Biochemist: The target is the C-terminal domain of a bacterial acyl-CoA dehydrogenase/oxidase family protein: MLLHGAVGVAAEMLGASRRCLDMAVEYAKVREQFGQPIGSFQAIRHKCAEMLLEVENSHAATYYAAWALDSGAEDGELAASVAKSYVNDASRKVCGEAIQVHGGIGFTWEFDLHLYFKRAKALEPLYGDAEHHRELIVRRVAR

The starting design is a 72-residue minibinder: DDDLAEEIVDMLDPEEAESFKKKAGKSVKFMKKKVKKASDDDDDDDDSDELKHFKKRIKKLEKIVKRLLKKL

Predicted starting complex, target first:
């Protein structure tokens, strides 16, 4: 039951990451500097592409783990720990990068980014933090 | 959802697209192995909602890789 909780929390953290990515890309299309949208600059494009990959990998890992636990697959417990540890790290990275894309205004009331970041961060320790789940992964693999 | 991924991919120059394609391709390869394992256990014509969503993410990543290939 603890591993089902971990997958559920990972799904919520994934949701926060997706919203942060959506907001970052929309801002990059609208905000202009030097006469062009900031999304046209390589540093911003790199951030958005990396965030997209993190979100998609998180999405896949989380849904695979949910299926594996519910179906009784042999790797269900391993998959749950992989998902929680991955999504813990990925959500912090994605939400943090989204704030950096927005610069200082990412903490204003006009953008809910800091709320998603804080929510993802608050969820990190629930049902085991990434370090806890990495230890579980190591123990399962070492057997 | 799909529109966001296409927008991001379309922003990339060829060097960025090649780097991203390699990473996404590795993810697709790994996930396809997991789908094959999950599918081999059944002659059942119904995937669970979770497995359907997992398969959908694989298809999304495959579309991203195909779009990157068109950019050359």
């Amino acid at each position: 039951m603890l591993l089902h909780g971990a997958v559920g929390v990972a799904a919520e953290m994934l949701g926060a990451s997706r919203r942060c990515l959506d907001m970052a890309v929309e801002y990059a299309k609208v905000r202009e500097q030097f006469g062009q949208p900031i999304g046209s600059f390589q540093a911003i494009r790199h951030k958005c592409a990396e965030m997209l990959l993190e979100v998609e990998n998180s999405h896949a890992a989380t849904y695979y783990a949910a299926w594996a636990l519910d179906s009784g697959a042999e790797d269900g417990e391993l998959a749950a720990s992989v998902a929680k540890s991955y999504v813990n790290d990925a959500s912090r990275k994605v939400c943090g990068e989204a704030i950096q894309v927005h610069g200082g205004i990412g903490f204003t009331w006009e953008f809910d980014l800091h709320l998603y970041f804080k929510r993802a961060k608050a969820l990190e320790p629930l049902y085991g933090d990434a370090e806890h789940h990495r230890e579980l992964i190591v123990r399962r693999v070492a057997r | 959802d799909d529109d966001l991924a296409e927008e991001i991919v379309d922003m990339l120059d060829p060097e960025e697209a090649e780097s991203f394609k390699k990473k996404a391709g590795k993810s697709v390869k790994f996930m396809k192995k997991k789908v094959k394992k999950a599918s081999d256990d059944d002659d059942d014509d119904d995937d669970s909602d979770e497995l359907k969503h997992f398969k959908k993410r694989i298809k999304k990543l495959e579309k991203i890789v195909k779009r990157l290939l068109k950019k050359l």

Where does it sit?

Structural biologist: Its three helices cover a helical face of the target, mainly L21 to K29 and R45 to W67. Every structure and binding outcome here is a prediction, with nothing measured.

Biochemist: What does K34D/K60L do? Binder K34 touches target Y64 and pairs with D75, while K60 pairs with target E56.

Structural biologist: Predicted affinity holds about level. D34 keeps Y64 but sits near the like-charged D75, and L60 only grazes E56. Both salt bridges seem dispensable.

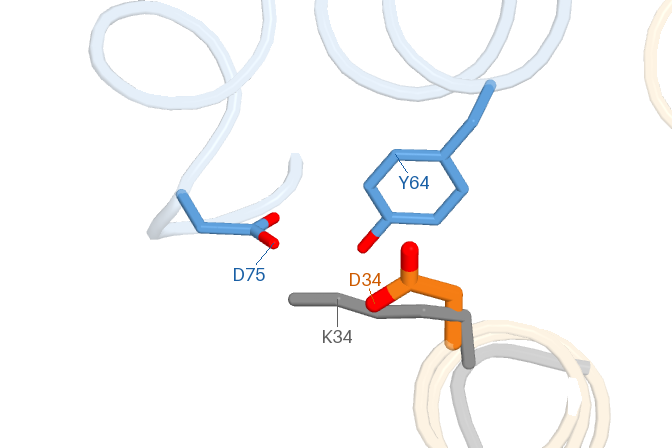
K34D beside target Y64 and D75, with the old side chain gray, the new one orange and target residues blue. Only one of the repeated predictions is pictured each time, with dashes for its possible hydrogen bonds; the text counts only contacts that most of the models share.

Biochemist: And A38E/K60E? Binder A38 rests on target W67, and K60 has its E56 bridge.

Structural biologist: Predicted affinity decreases sharply, and the binder cannot be placed reliably. E38 may crowd W67, or E60 may repel E56.

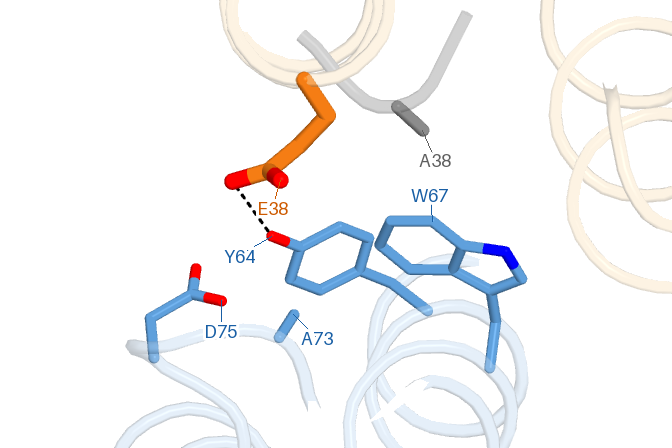
A38E near target Y64, W67 and D75.

Biochemist: In E16D/L51G, binder E16 hydrogen-bonds to target Q42 and H46 and pairs with R45. L51 lies against target W67.

Structural biologist: This is computed to be very unfavorable, with no trustworthy complex. Aspartate may fall short of those partners, while glycine removes a hydrophobic contact and could loosen helix 3.

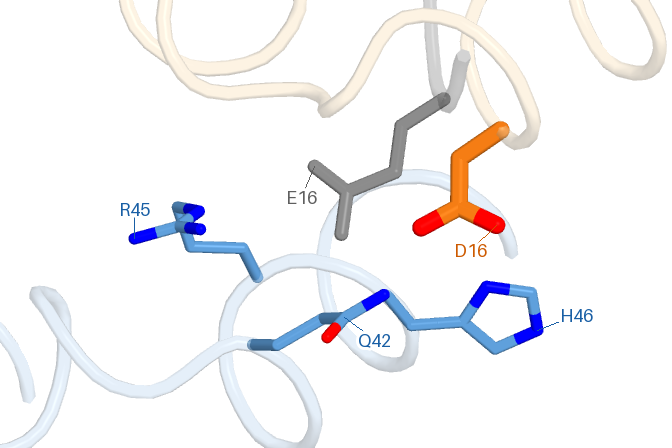
E16D with target Q42, R45 and H46.

Biochemist: What about S27W/R57L? Binder S27 hydrogen-bonds to target N57; binder R57 pairs with target E56 and touches H59 and A60.

Structural biologist: Predicted affinity decreases, and the binding mode is uncertain. Tryptophan may be too bulky there, and leucine cannot form the salt bridge.

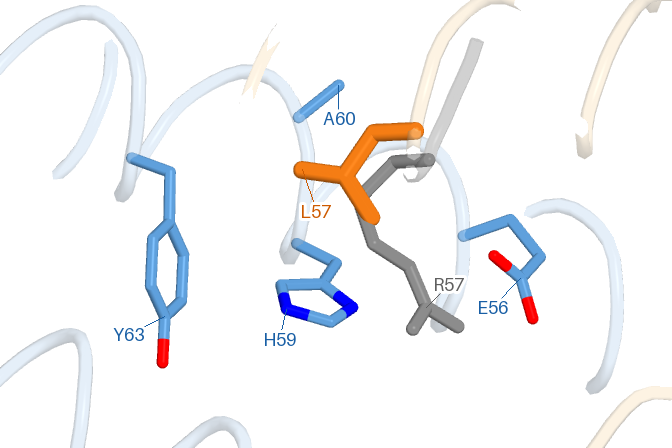
R57L among target E56, H59, A60 and Y63.

Biochemist: Take L4P/K34D. Binder L4 covers target L21, D22 and V25, and K34 meets Y64 and D75.

Structural biologist: There is little change in predicted affinity. P4 retains L21 and V25, and D34 retains Y64. Proline is probably tolerated because it falls at the start of helix 1, where its missing backbone NH matters little.

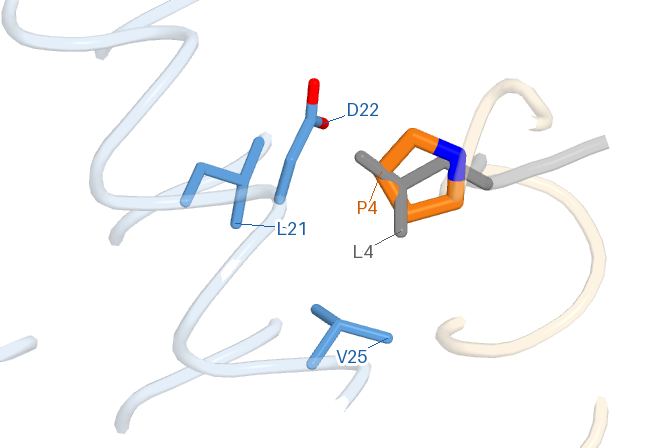
L4P beside target L21, D22 and V25.

Biochemist: How does L12E/M31N fare? Binder L12 touches target A49, and M31 touches target A60.

Structural biologist: It is computed to be strongly unfavorable, leaving the docking unresolved. Both edits put polar groups against alanine methyls, which would shed water without gaining hydrogen bonds.

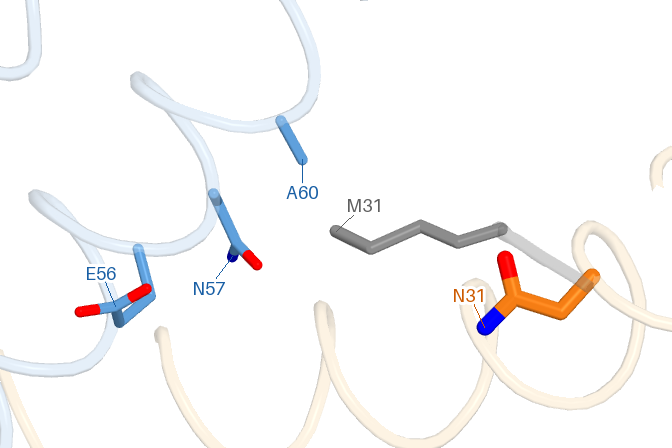
M31N, overlaid on the earlier pose, near target E56, N57 and A60.

Biochemist: Consider L4A/E7D. Binder L4 spans target L21, D22 and V25, and E7 pairs with target K29.

Structural biologist: Predicted affinity increases, making this mutant the working design. A4 touches only V25, while D7 keeps the K29 bridge and also meets V25. Shorter side chains may let helix 1 settle better, though I cannot credit either alone.

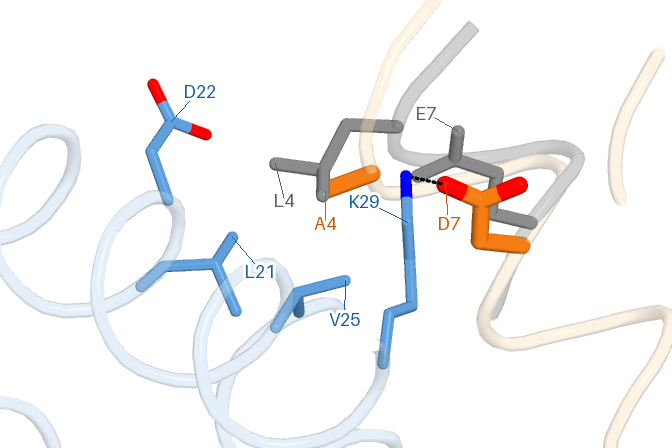
L4A/E7D facing target L21, D22, V25 and K29.

Biochemist: From there, A5W/H53S? Binder A5 sits on target L52, and H53 touches target Y63 and hydrogen-bonds to H59.

Structural biologist: Predicted affinity decreases steeply, and no dependable arrangement emerges. Tryptophan may not fit against L52, and serine probably cannot reach histidine's partners.

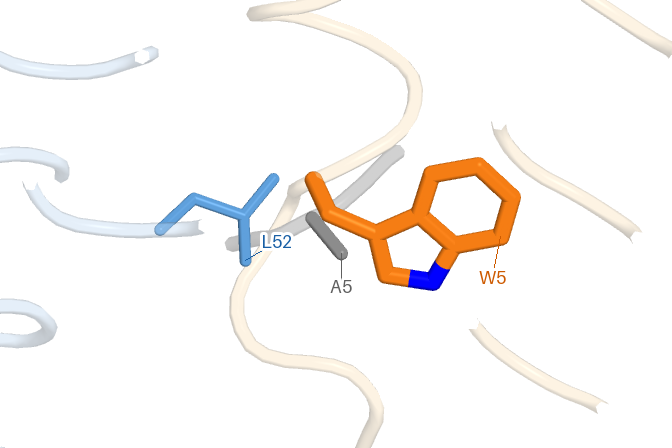
A5W next to target L52.

Biochemist: In E18K/D43G, neither binder residue has a lasting target contact. E18 is in helix 2 and D43 in a loop.

Structural biologist: The pair is computed to be favorable and joins the working design. Neither new residue engages the target steadily, although binder M31 now reaches target N57. The contacts don't really explain the gain; reducing the binder's negative charge might help.

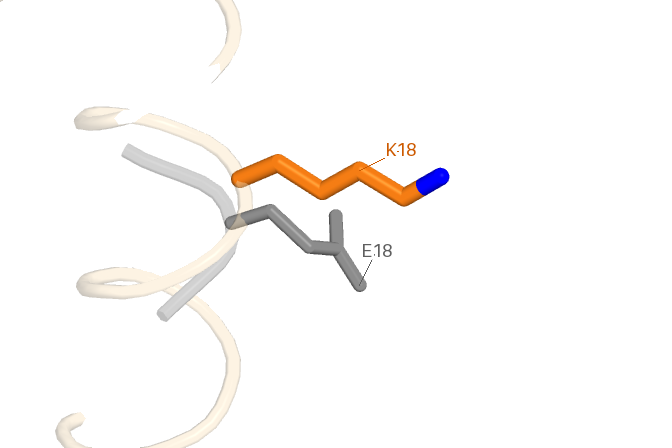
E18K, with no target residue close enough to draw.

Biochemist: What happens with E50M/R57H? Binder E50 touches target A66 and W67 near the like-charged D70, and R57 meets E56, H59 and A60.

Structural biologist: There is a large decrease in predicted affinity. M50 keeps A66 and W67, but H57 trades the E56 salt bridge for hydrogen bonds and leaves A60. As with leucine, losing arginine's reach and charge is a plausible cause.

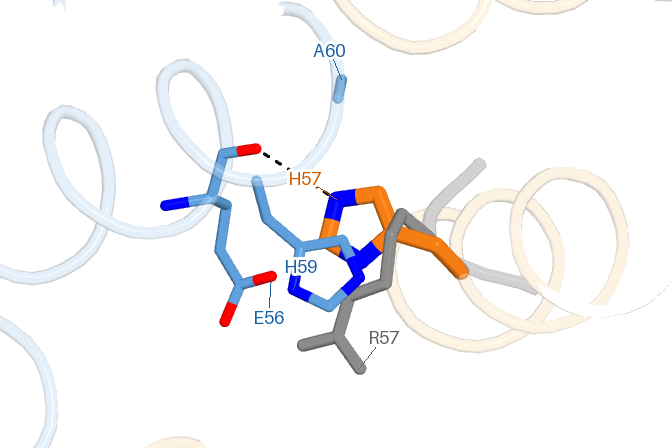
R57H with target E56, H59 and A60.

Biochemist: And A4K/K34W? Binder A4 touches target V25, and K34 still meets Y64 and D75.

Structural biologist: That is computed to be highly unfavorable. Yet K4 adds target D22 and a bridge to E26, and W34 touches target A61 and Y64. The D75 bridge goes, but it seemed expendable before, so the contacts offer no clear cause.

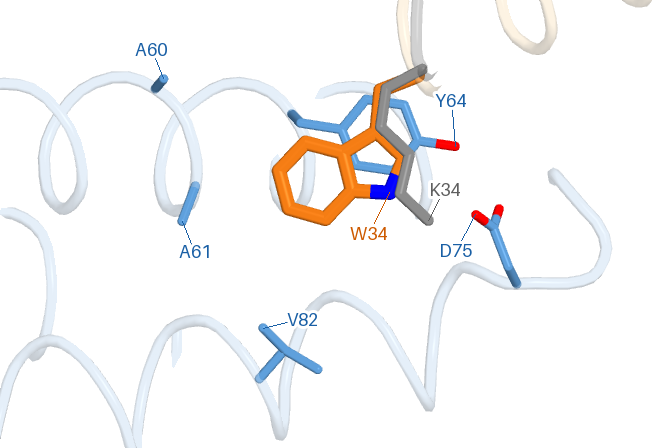
K34W near target A61, Y64 and D75.

Biochemist: For F20N/E50Q, binder F20 covers target A49, L52 and L53, and binder E50 lies by A66, W67 and D70.

Structural biologist: Predicted affinity decreases greatly, with the binder's position in doubt. I suspect asparagine suits that hydrophobic patch poorly, but both mutants replacing binder E50 fare badly, so it may matter too.

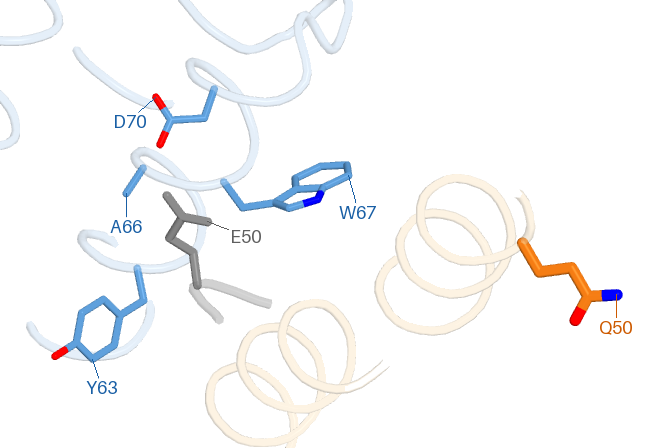
E50Q, overlaid on the earlier pose, near target A66, W67 and D70.

Biochemist: How about A38I/F54Y? Binder A38 rests on target W67, and F54 on A60 and Y64.

Structural biologist: The combination is computed to be very unfavorable. Both new residues keep the same partners, so the reason is unclear. Perhaps the space is too snug for a branched side chain or an added hydroxyl.

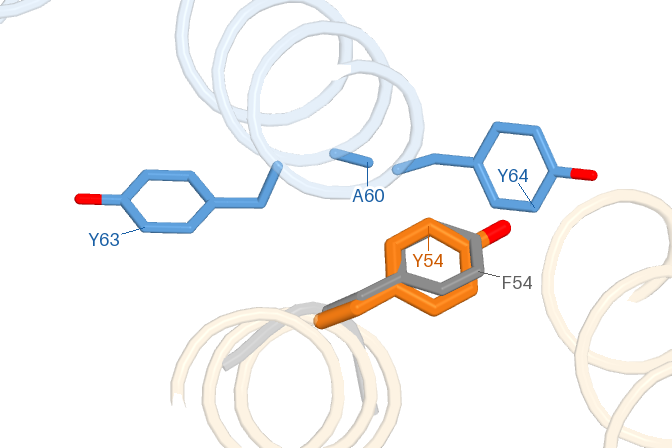
F54Y against target A60, Y63 and Y64.

Biochemist: Then M11A/F20G. Binder M11 touches target G39 and R45, and F20 covers A49, L52 and L53.

Structural biologist: Predicted affinity decreases drastically, and no credible placement remains. Removing two large hydrophobic side chains probably hollows out the interface.

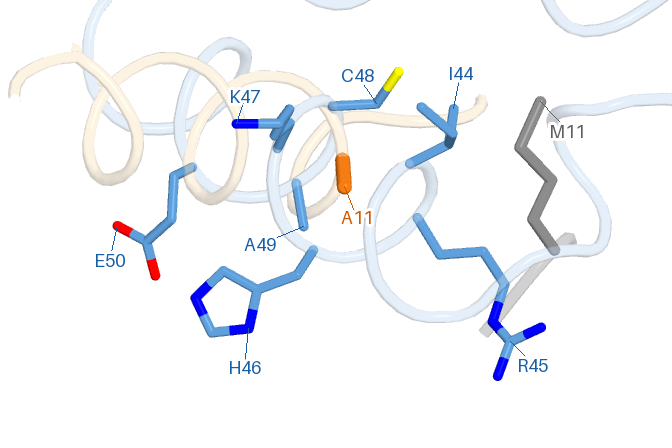
M11A, overlaid on the earlier pose, near target R45, C48 and A49.

Biochemist: What of F20Y/M31F? Binder F20 covers that same patch, and M31 touches target N57 and A60.

Structural biologist: Predicted affinity increases substantially, and the working design takes both edits. Y20 keeps A49 and L53, leaves L52 and hydrogen-bonds to target E50. F31 lies across target A60 and A61, while binder F54 gains Y63 and R57 a hydrogen bond to H59. Rings probably cover these alanines well, though the two edits' contributions can't be separated.

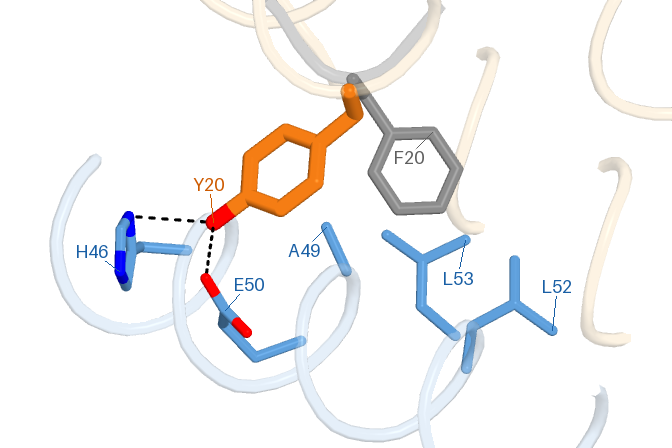
F20Y with target A49, E50, L52 and L53.

Biochemist: And K34L/D42E? Binder K34 meets target Y64 and D75, and D42 just brushes W67.

Structural biologist: Predicted affinity is essentially unchanged, so neither is kept. L34 holds Y64 without the bridge, and E42 hydrogen-bonds to W67. The trade may simply balance out.

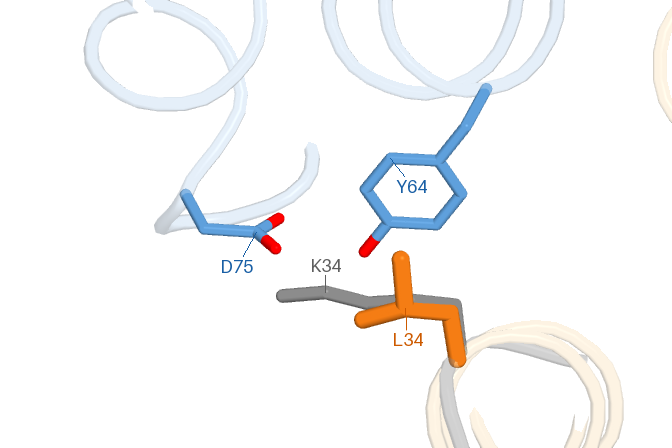
K34L beside target Y64 and D75.

Biochemist: Which design comes out best overall?

Structural biologist: The one carrying L4A/E7D/E18K/F20Y/M31F/D43G, with a confidently modelled interface and far higher predicted affinity than the start: DDDAAEDIVDMLDPEEAKSYKKKAGKSVKFFKKKVKKASDDDGDDDDSDELKHFKKRIKKLEKIVKRLLKKL

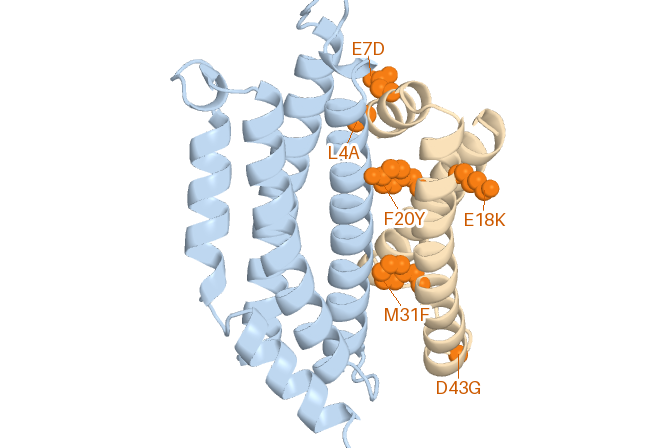
The final complex, with the target pale blue, the binder pale orange and side chains that differ from the start as orange spheres.

Biochemist: So what does this target want from a binder?

Structural biologist: The predictions favor hydrophobic cover along its helical face. Binder I8, M11 and L12 cover the region around target R45, A49 and L52. Tyrosine at binder 20 adds a hydrogen bond to target E50, phenylalanines at 31 and 54 flank target A60, and A38 and L51 meet W67. Around these, the favored design has acids at binder 7, 13 and 16 facing target K29 and R45, and arginine at 57 facing E56. It keeps binder 4, 5, 27 and 38 small, while 34 accepts lysine, aspartate or leucine.

The predictions argue against bulk at those small positions, stripping away the hydrophobic side chains, and replacing binder R57 or E50. Because the edits come in pairs, each single-position preference remains an inference.